Remodelling a nanobody interface with RNA polymerase subunit Rpo6

The surface covered by the nanobody comprised one face of a helix, the loop following it and a stretch of strand in Rpo6, a DNA-directed RNA polymerase subunit from the TACK group of archaea.

Target sequence: MSKGNTSSSKFQVKIGPPWLTRFEKARILGIRALQISFGAPVLIPVEESENIDAIKIAERELEMGVLPIVIVRWTPEGRVQDIPLKFLKLSPP

Starting nanobody sequence: QVQLQESGGGLVQAGGSLRLSCAASGRISDLYLVGWFRQAPGKEREFVTAISGSGGSTNYADSVKGRFTISRDNAKNTAYLQMNSLKPEDTAVYYCAGFTLYIYSNGPDPLYWGQGTQVTVSS

Predicted structure:
């Protein structure tokens, strides 16, 4: 990982598409739901009137952009990029 | 890769106290969430408490609120569980667990477990 400034305005996705892939989304949601089931603090307001499961909470957190997650992409040739989730679109165009 | 090792378990009388330690090797500063879980004989593993990294946020299972306190010392690569006012119902193997912020698209899961330490509370 380079020693660059990751909060700069010129972040570029160099490996894979500029959006969160369906596989990556599924992993994020599964891992976050597991954290929530383990009692991790929820990062959004949650209404008790709904029967709220951990996956639905994780989906809302992802949509609200509050997850401080870094996606790591790599290629068989040995290229690696750490991509803060905030720099990925949530859906393909 | 982070490896976790618990210590500090043992036998204690009801009403007593114990302090568990979870020593990390590797990059504990990468851990977003560090927590403690426990498993009594014949029961499923259950959540006890967790603490977030730099945010200092904590969460506790209702059964331990007011009696247990989680903390972490990133400089020492260690998380702690202070257990006070222990009850026989707290008897279990206690596990440390950690999550990183880094999620590999096609790599290992970001969840790490320790080996466990036995806590036995006699009446």
């Amino acid at each position: 990982m380079s020693k660059g400034n990751t909060s700069s305005s010129k972040f570029q996705v160099k490996i894979g598409p500029p959006w969160l892939t369906r596989f990556e989304k599924a992993r994020i949601l599964g891992i976050r739901a597991l954290q929530i089931s383990f009692g991790a603090p929820v990062l959004i307001p949650v209404e008790e009137s709904e029967n709220i499961d951990a996956i639905k909470i994780a989906e809302r957190e992802l949509e609200m952009g509050v997850l401080p997650i870094v996606i790591v992409r790599w290629t068989p040739e040995g290229r690696v990029q750490d991509i803060p989730l905030k720099f990925l679109k949530l859906s393909p165009p | 890769q982070v490896q976790l090792q618990e210590s500090g378990g043992g036998l204690v009388q009801a009403g007593g106290s114990l302090r568990l330690s979870c020593a990390a090797s590797g990059r504990i500063s990468d851990l977003y969430l560090v927590g403690w879980f426990r498993q009594a004989p014949g029961k499923e593993r259950e959540f006890v408490t967790a603490i977030s990294g730099s945010g200092g946020s904590t969460n506790y299972a209702d059964s331990v609120k007011g009696r247990f306190t989680i903390s972490r010392d990133n400089a020492k690569n260690t998380a702690y569980l202070q257990m006070n006012s222990l009850k026989p119902e707290d008897t279990a193997v206690y596990y440390c667990a950690g999550f990183t912020l880094y999620i590999y698209s096609n790599g290992p899961d970001p969840l790490y477990w320790g080996q466990g330490t036995q806590v036995t509370v006699s009446s």

Residues are numbered sequentially along each chain, without an antibody numbering scheme. All structures and outcomes were computed by prediction, and none was measured.

At the outset, the nanobody's CDR3 loop paired its backbone with target Val70 and Val72 and lay across helix residues Glu24, Arg27, Ile28 and Ile31. CDR1 touched target Gln35, while CDR2 and the framework covered the target from Phe38 to Pro41. Each trial edited the incumbent, the best design up to that point.

Trial 1. The form carrying Y32R, D109Y and P110A was predicted to perform worse than the incumbent. Binder Tyr32 in CDR1 had packed against target Gln35 and Pro68, while in CDR3 Asp109 had formed a salt bridge with target Arg27 and Pro110 had covered target Ile31. The variant could not be placed confidently, and the cost could not be divided among the edits.

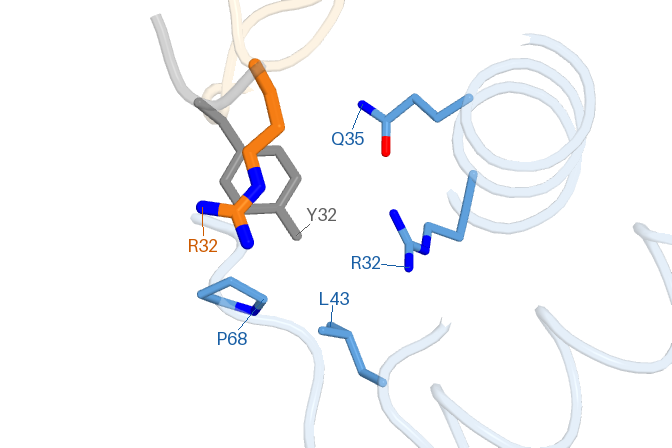
Y32R near target Gln35 and Pro68, with the old side chain gray, the new one orange and target residues blue. The close-ups each come from a single predicted structure, whose polar contacts are dashed; a bond that most other predictions lack is treated as absent in the text.

Trial 2. S105K was classed as reducing predicted affinity. Binder Ser105 in CDR3 had hydrogen-bonded to target Glu24 and paired its backbone with target Val72. Although lysine could complement glutamate's charge, no reliable complex emerged, suggesting that a long side chain fitted poorly here.

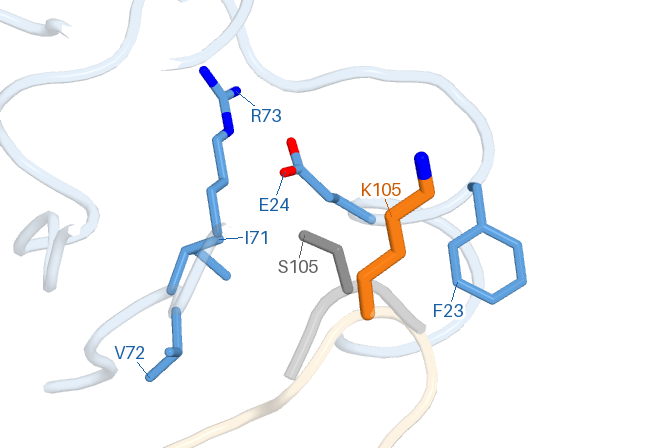
S105K with target Glu24, Ile71 and Val72.

Trial 3. With Y104F, predicted affinity stayed about level, and the incumbent was retained. Like the tyrosine, binder Phe104 in CDR3 packed on target Val72 and made a backbone hydrogen bond to target Arg27. The hydroxyl therefore appeared dispensable.

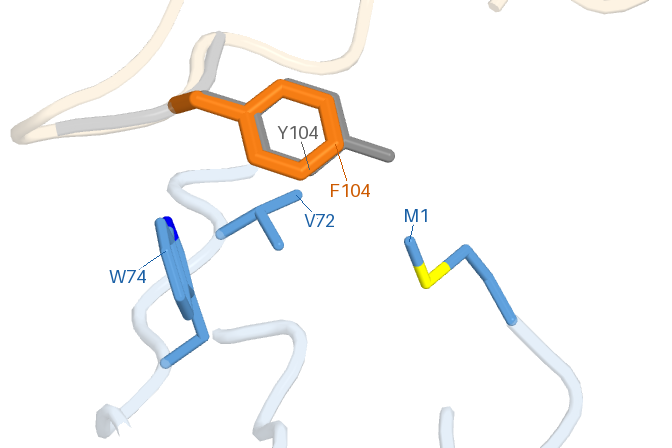
Y104F with target Val72 and Trp74.

Trial 4. Of the incumbent and the S105Y variant, the incumbent was the better predicted binder. Tyrosine kept a hydroxyl but carried it on a bulky ring, and no dependable pose was found. The bond to target Glu24 probably relied on serine's short reach.

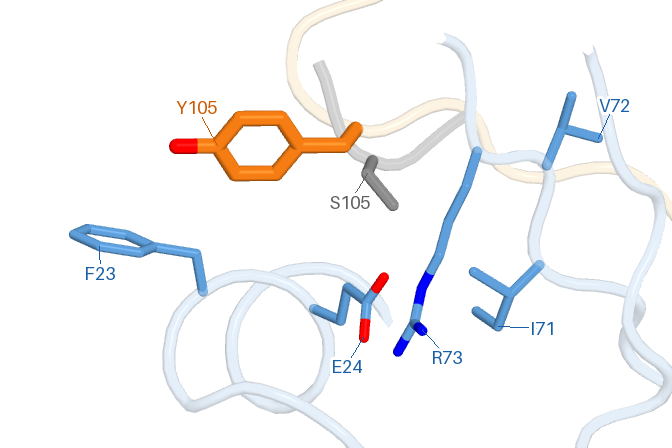
S105Y with target Phe23, Glu24 and Val72.

Trial 5. The L33E, S57T and Y102K form fared worse than the incumbent in prediction. Binder Leu33 had contacted target Gln35 and Ala40, binder Ser57 target Pro41, and binder Tyr102 target Val70, Val72 and Asp82. Placing two charges against partly nonpolar surfaces may explain why the pose became uncertain.

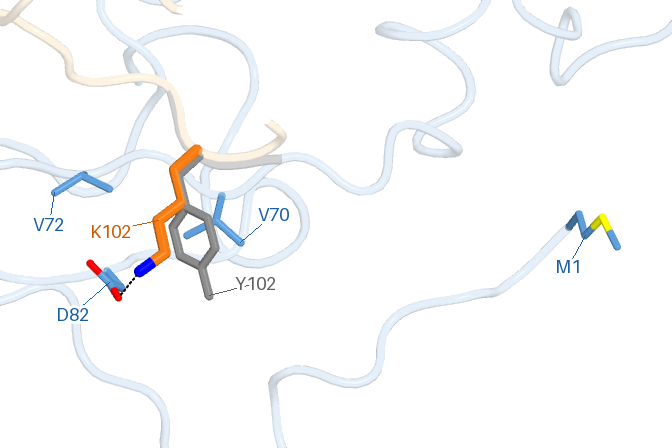
Y102K with target Val70, Val72 and Asp82.

Trial 6. F99L with Y104R lowered predicted affinity. Two CDR3 rings were removed: Phe99 from target Ile31, Leu34 and Gln35, and Tyr104 from target Val72. The model gave no trustworthy arrangement, and either loss could have been responsible.

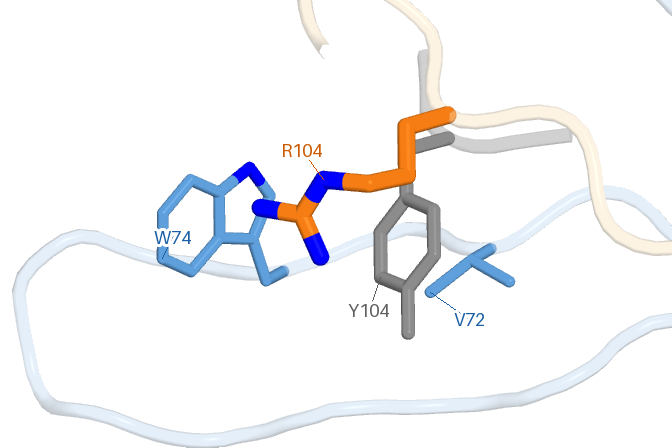
Y104R with target Val72 and Trp74.

Trial 7. For Y32D with L33M, expected affinity went down. These CDR1 positions had together covered target Gln35, Ala40 and Pro68, and the variant lacked a reliable pose. Methionine preserved nonpolar character, so the short, charged aspartate was the likelier, though unproven, cause.

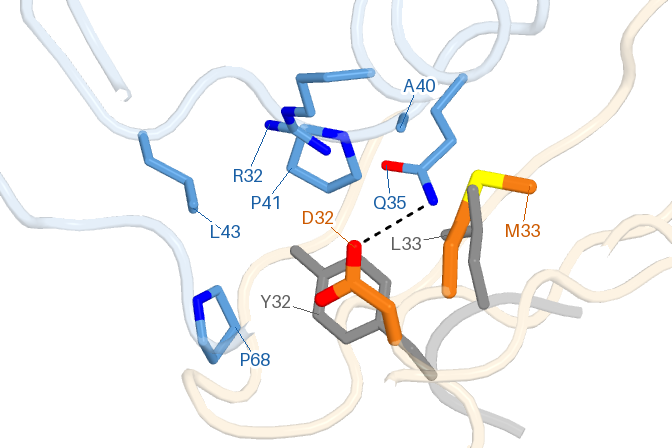
Y32D and L33M with target Gln35, Ala40 and Pro68.

Trial 8. Between the incumbent and the variant with L101F, Y104R and G107S, prediction favored the incumbent. Binder Leu101 had touched target Pro68 and paired with target Val70, while the backbones of binder Tyr104 and Gly107 had bonded to target Arg27. No confident placement remained, as in the earlier trial containing Y104R, although that edit was never isolated.

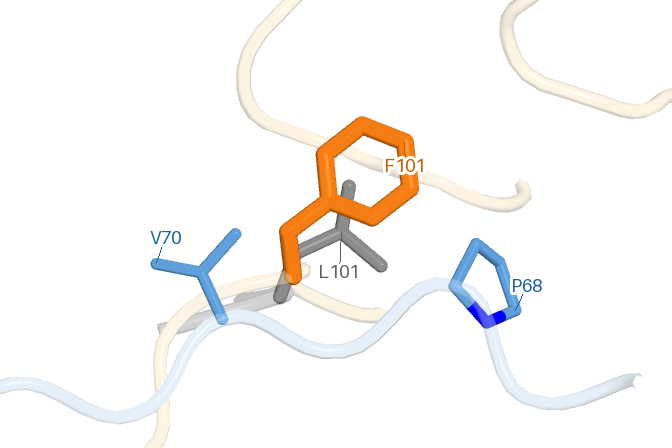
L101F with target Pro68 and Val70.

Trial 9. The N106I form was predicted to outperform the incumbent and replaced it. Binder Asn106 in CDR3 had packed against and hydrogen-bonded to target Trp74. Ile106 bonded to that residue through its backbone, and binder Tyr104 gained packing on it. The benefit may thus have come from resettling the loop around the tryptophan.

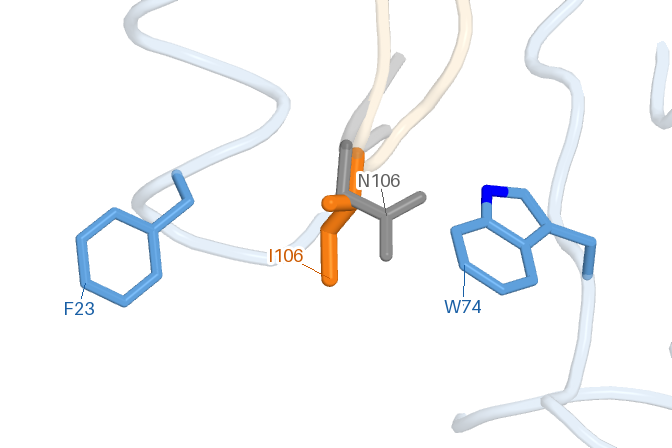
N106I with target Phe23 and Trp74.

Trial 10. Y104I sharply reduced predicted affinity. Binder Tyr104 now spanned target Val72 and Trp74, and with isoleucine the complex could not be modelled confidently. Since phenylalanine had been tolerated, this position seemed to need a flat aromatic ring, hydrophobicity alone being insufficient.

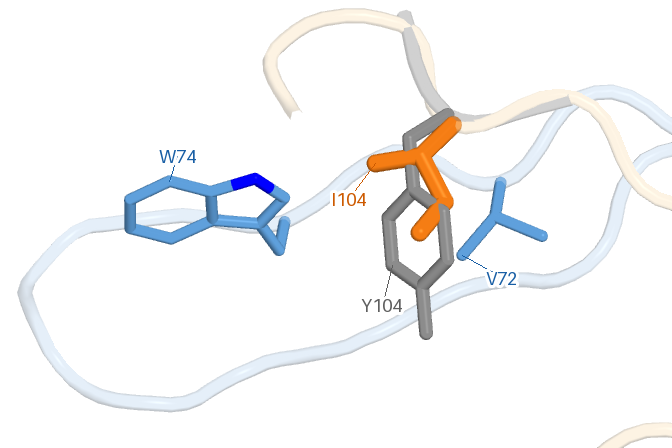
Y104I with target Val72 and Trp74.

Trial 11. With Y102F, I103W and G107D, computed affinity fell steeply. Binder Ile103 had nestled among target Ile28, Ile31 and Ile69 while pairing with the target strand. Tryptophan may have overfilled that space, but with no secure pose this could not be separated from removing the hydroxyl at binder position 102 or replacing the flexible glycine.

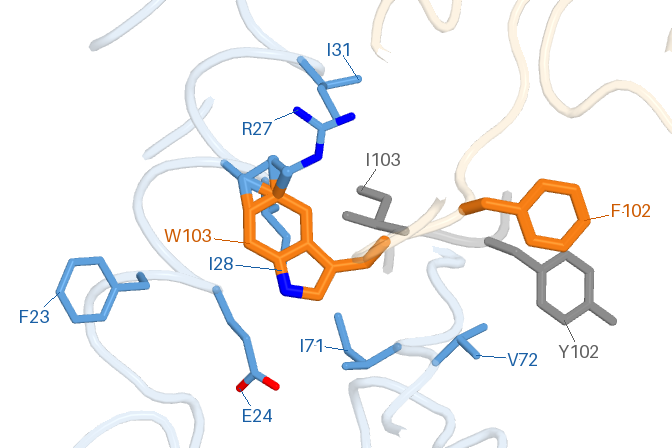
I103W and Y102F with target Arg27, Ile28, Ile31 and Val72.

Trial 12. Set against the variant with Y104E, S105A and L111G, the incumbent was by far the better predicted binder. The edits removed the ring over target Val72 and Trp74, the hydroxyl serving target Glu24, and a leucine that only grazed target Leu34 and Phe38. No credible pose was obtained, plausibly owing to the first two losses.

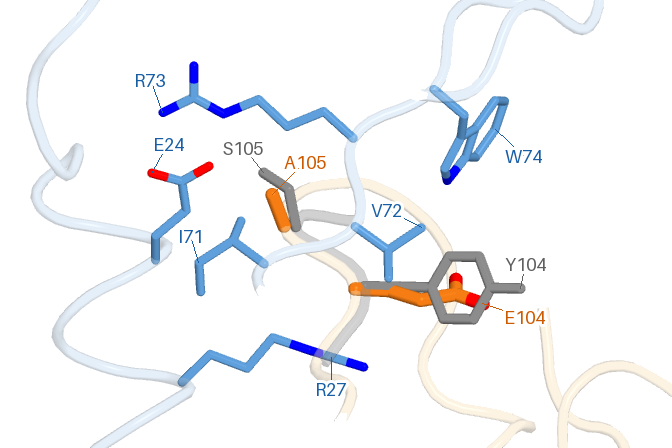
S105A and Y104E with target Glu24, Val72 and Trp74.

Trial 13. The S52F and F99I form was predicted to perform far better than the incumbent, and both edits were carried forward. Binder Ser52 in CDR2 had made no stable contact, whereas Phe52 covered target Phe38, Gly39, Ala40 and Pro41. Binder Ile99 kept target Ile31 and Gln35 but gave up Leu34 and Phe38. Binder Asn59 gained a hydrogen bond to the target's Phe38 backbone, and binder Leu33 left target Ala40. Burial of the target loop by the new ring was a plausible explanation, although neither edit was tested alone.

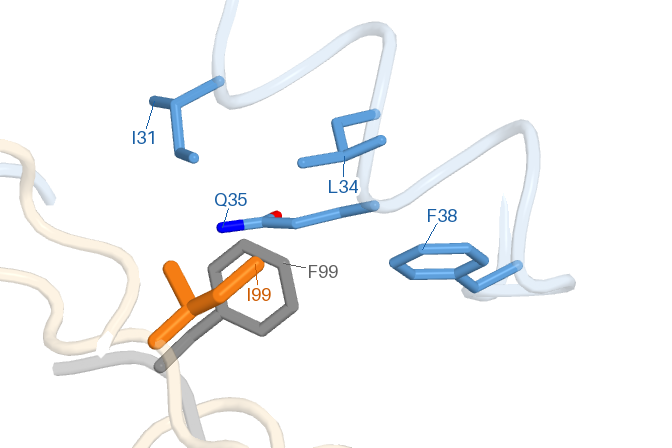
F99I with target Ile31, Leu34, Gln35 and Phe38.

Trial 14. R27K, I103L and G107L together were strongly detrimental to predicted affinity. The binder's own Arg27, in CDR1, had formed a salt bridge with target Asp82, while binder Ile103 and Gly107 both engaged the target's Arg27. The pose became unreliable. As lysine retained the charge, altered branching at 103 or added bulk at 107 may have mattered more.

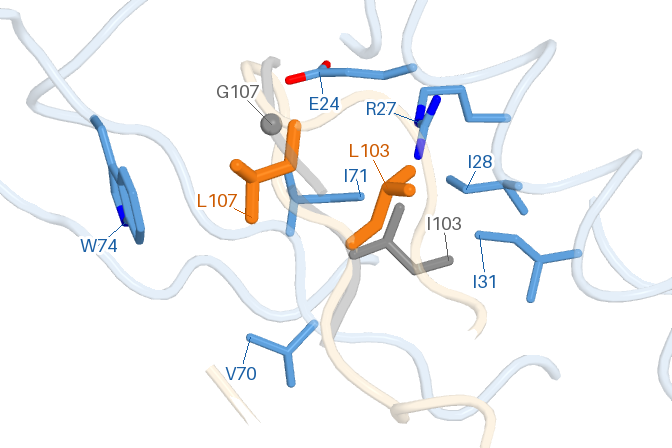
I103L and G107L with target Arg27, Ile28 and Ile31.

Trial 15. With L33M, L101S and D109E, predicted affinity rose, and this variant became the incumbent. Binder Met33 kept target Phe38 but lost Gln35, and binder Ser101 gave up target Pro68 while preserving the backbone bond to Val70. Binder Asp109 had by now drifted to marginal contact with target Arg27, and the longer Glu109 restored the salt bridge. That may have outweighed the lost packing, though the contributions were not separated.

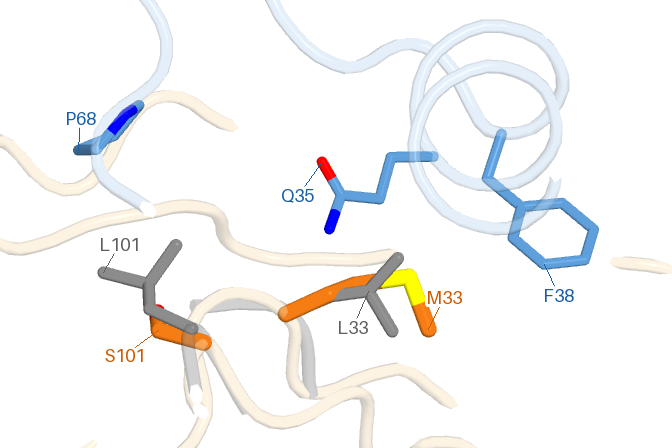
L101S and L33M with target Gln35, Phe38 and Pro68.

Trial 16. Of the incumbent and the variant with F52L, I103L and Y104L, the incumbent was predicted to bind much better. Leucines replaced the ring on the target's Phe38 to Pro41 loop, the isoleucine between helix and strand, and the ring over target Trp74. All were hydrophobic, yet no convincing complex resulted, suggesting that shape mattered at one or more of these sites.

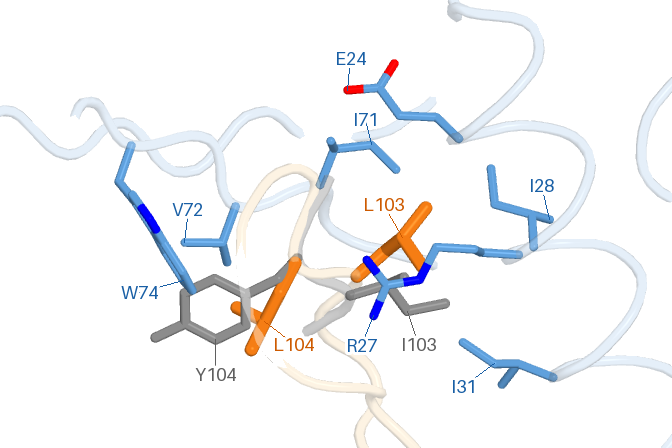
I103L and Y104L with target Ile28, Ile31, Val72 and Trp74.

Trial 17. The I103V and Y104K form performed far worse than the incumbent in prediction. Binder Val103 kept its strand pairing and its packing on target Ile28 and Ile69, but no longer reached Arg27 or Ile31. Binder Lys104 retained the backbone bond to target Arg27 and lost Val72 and Trp74. Binder Ser101 also lost its bond to target Val70, and binder Tyr102 its contact with target Asp82. Thinner side-chain packing appeared to loosen the neighboring strand.

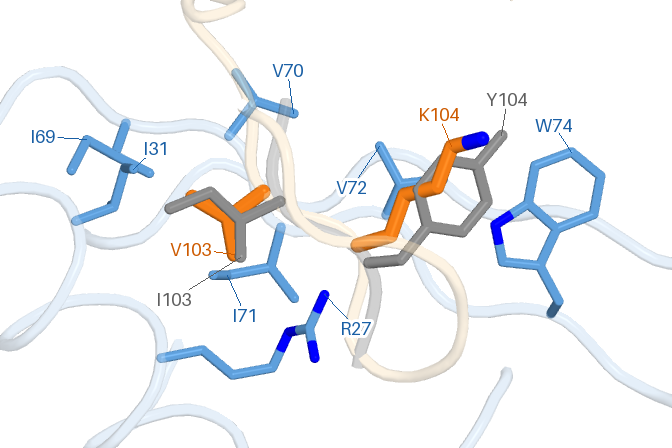
I103V and Y104K with target Arg27, Ile31, Val72 and Trp74.

Trial 18. S101N with S105I reduced predicted affinity. Binder Asn101 added a hydrogen bond to the backbone of target Pro68. Binder Ile105 packed on target Phe23 and Glu24 and bonded through its backbone to Arg27, but lost serine's hydrogen bonds to Glu24 and Val72. Binder Ile106 gained packing on target Trp74, while binder Gly107 lost its bond to target Arg27. The new contacts apparently did not compensate, consistent with the earlier replacements of Ser105.

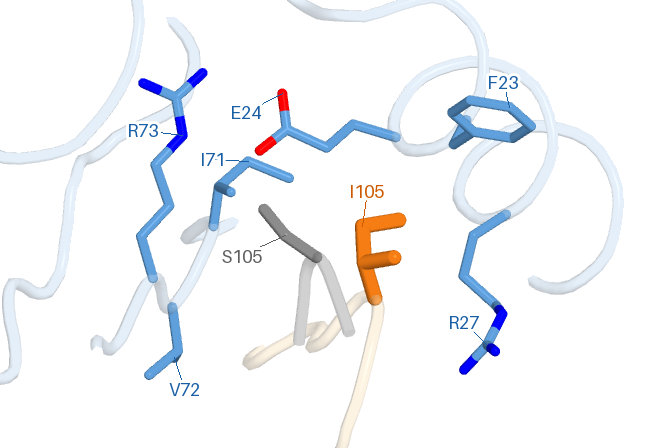
S105I with target Phe23, Glu24, Arg27 and Val72.

The best design overall came from trial 15 and carried L33M, S52F, F99I, L101S, N106I and D109E. Its interface was modelled confidently, and it was predicted to bind far better than the starting nanobody.

Final sequence: QVQLQESGGGLVQAGGSLRLSCAASGRISDLYMVGWFRQAPGKEREFVTAIFGSGGSTNYADSVKGRFTISRDNAKNTAYLQMNSLKPEDTAVYYCAGITSYIYSIGPEPLYWGQGTQVTVSS

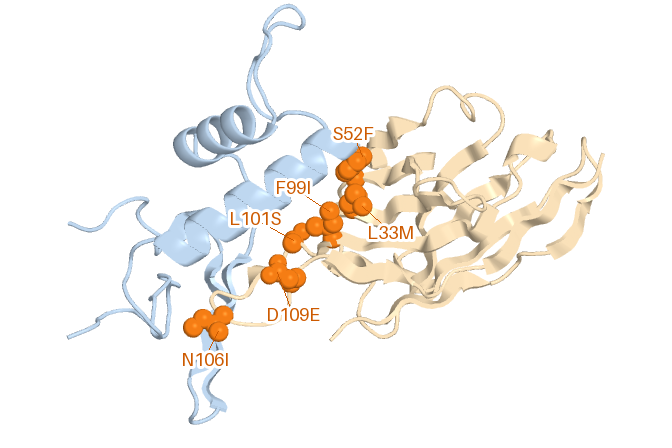
The final complex, with the target pale blue, the binder pale orange and side chains differing from the start as orange spheres.

The predictions favored a CDR3 paired with target Val70 and Val72 and held by closely fitting side chains. On the binder, this meant isoleucine at 103 against the target's isoleucine cluster, an aromatic ring at 104 over target Val72 and Trp74, serine at 105 for target Glu24, and isoleucine in preference to asparagine at 106. With evidence only from combined edits, they also favored phenylalanine at 52 over the target's Phe38 to Pro41 loop, and glycine at 107 and glutamate at 109 facing target Arg27. Binder positions 99 and 101 tolerated smaller residues. The changes to avoid, on these predictions, were loss of the ring at 104, larger residues at 105 and, less certainly, any reshaping of 103, a side chain at 107 or a charge at 32.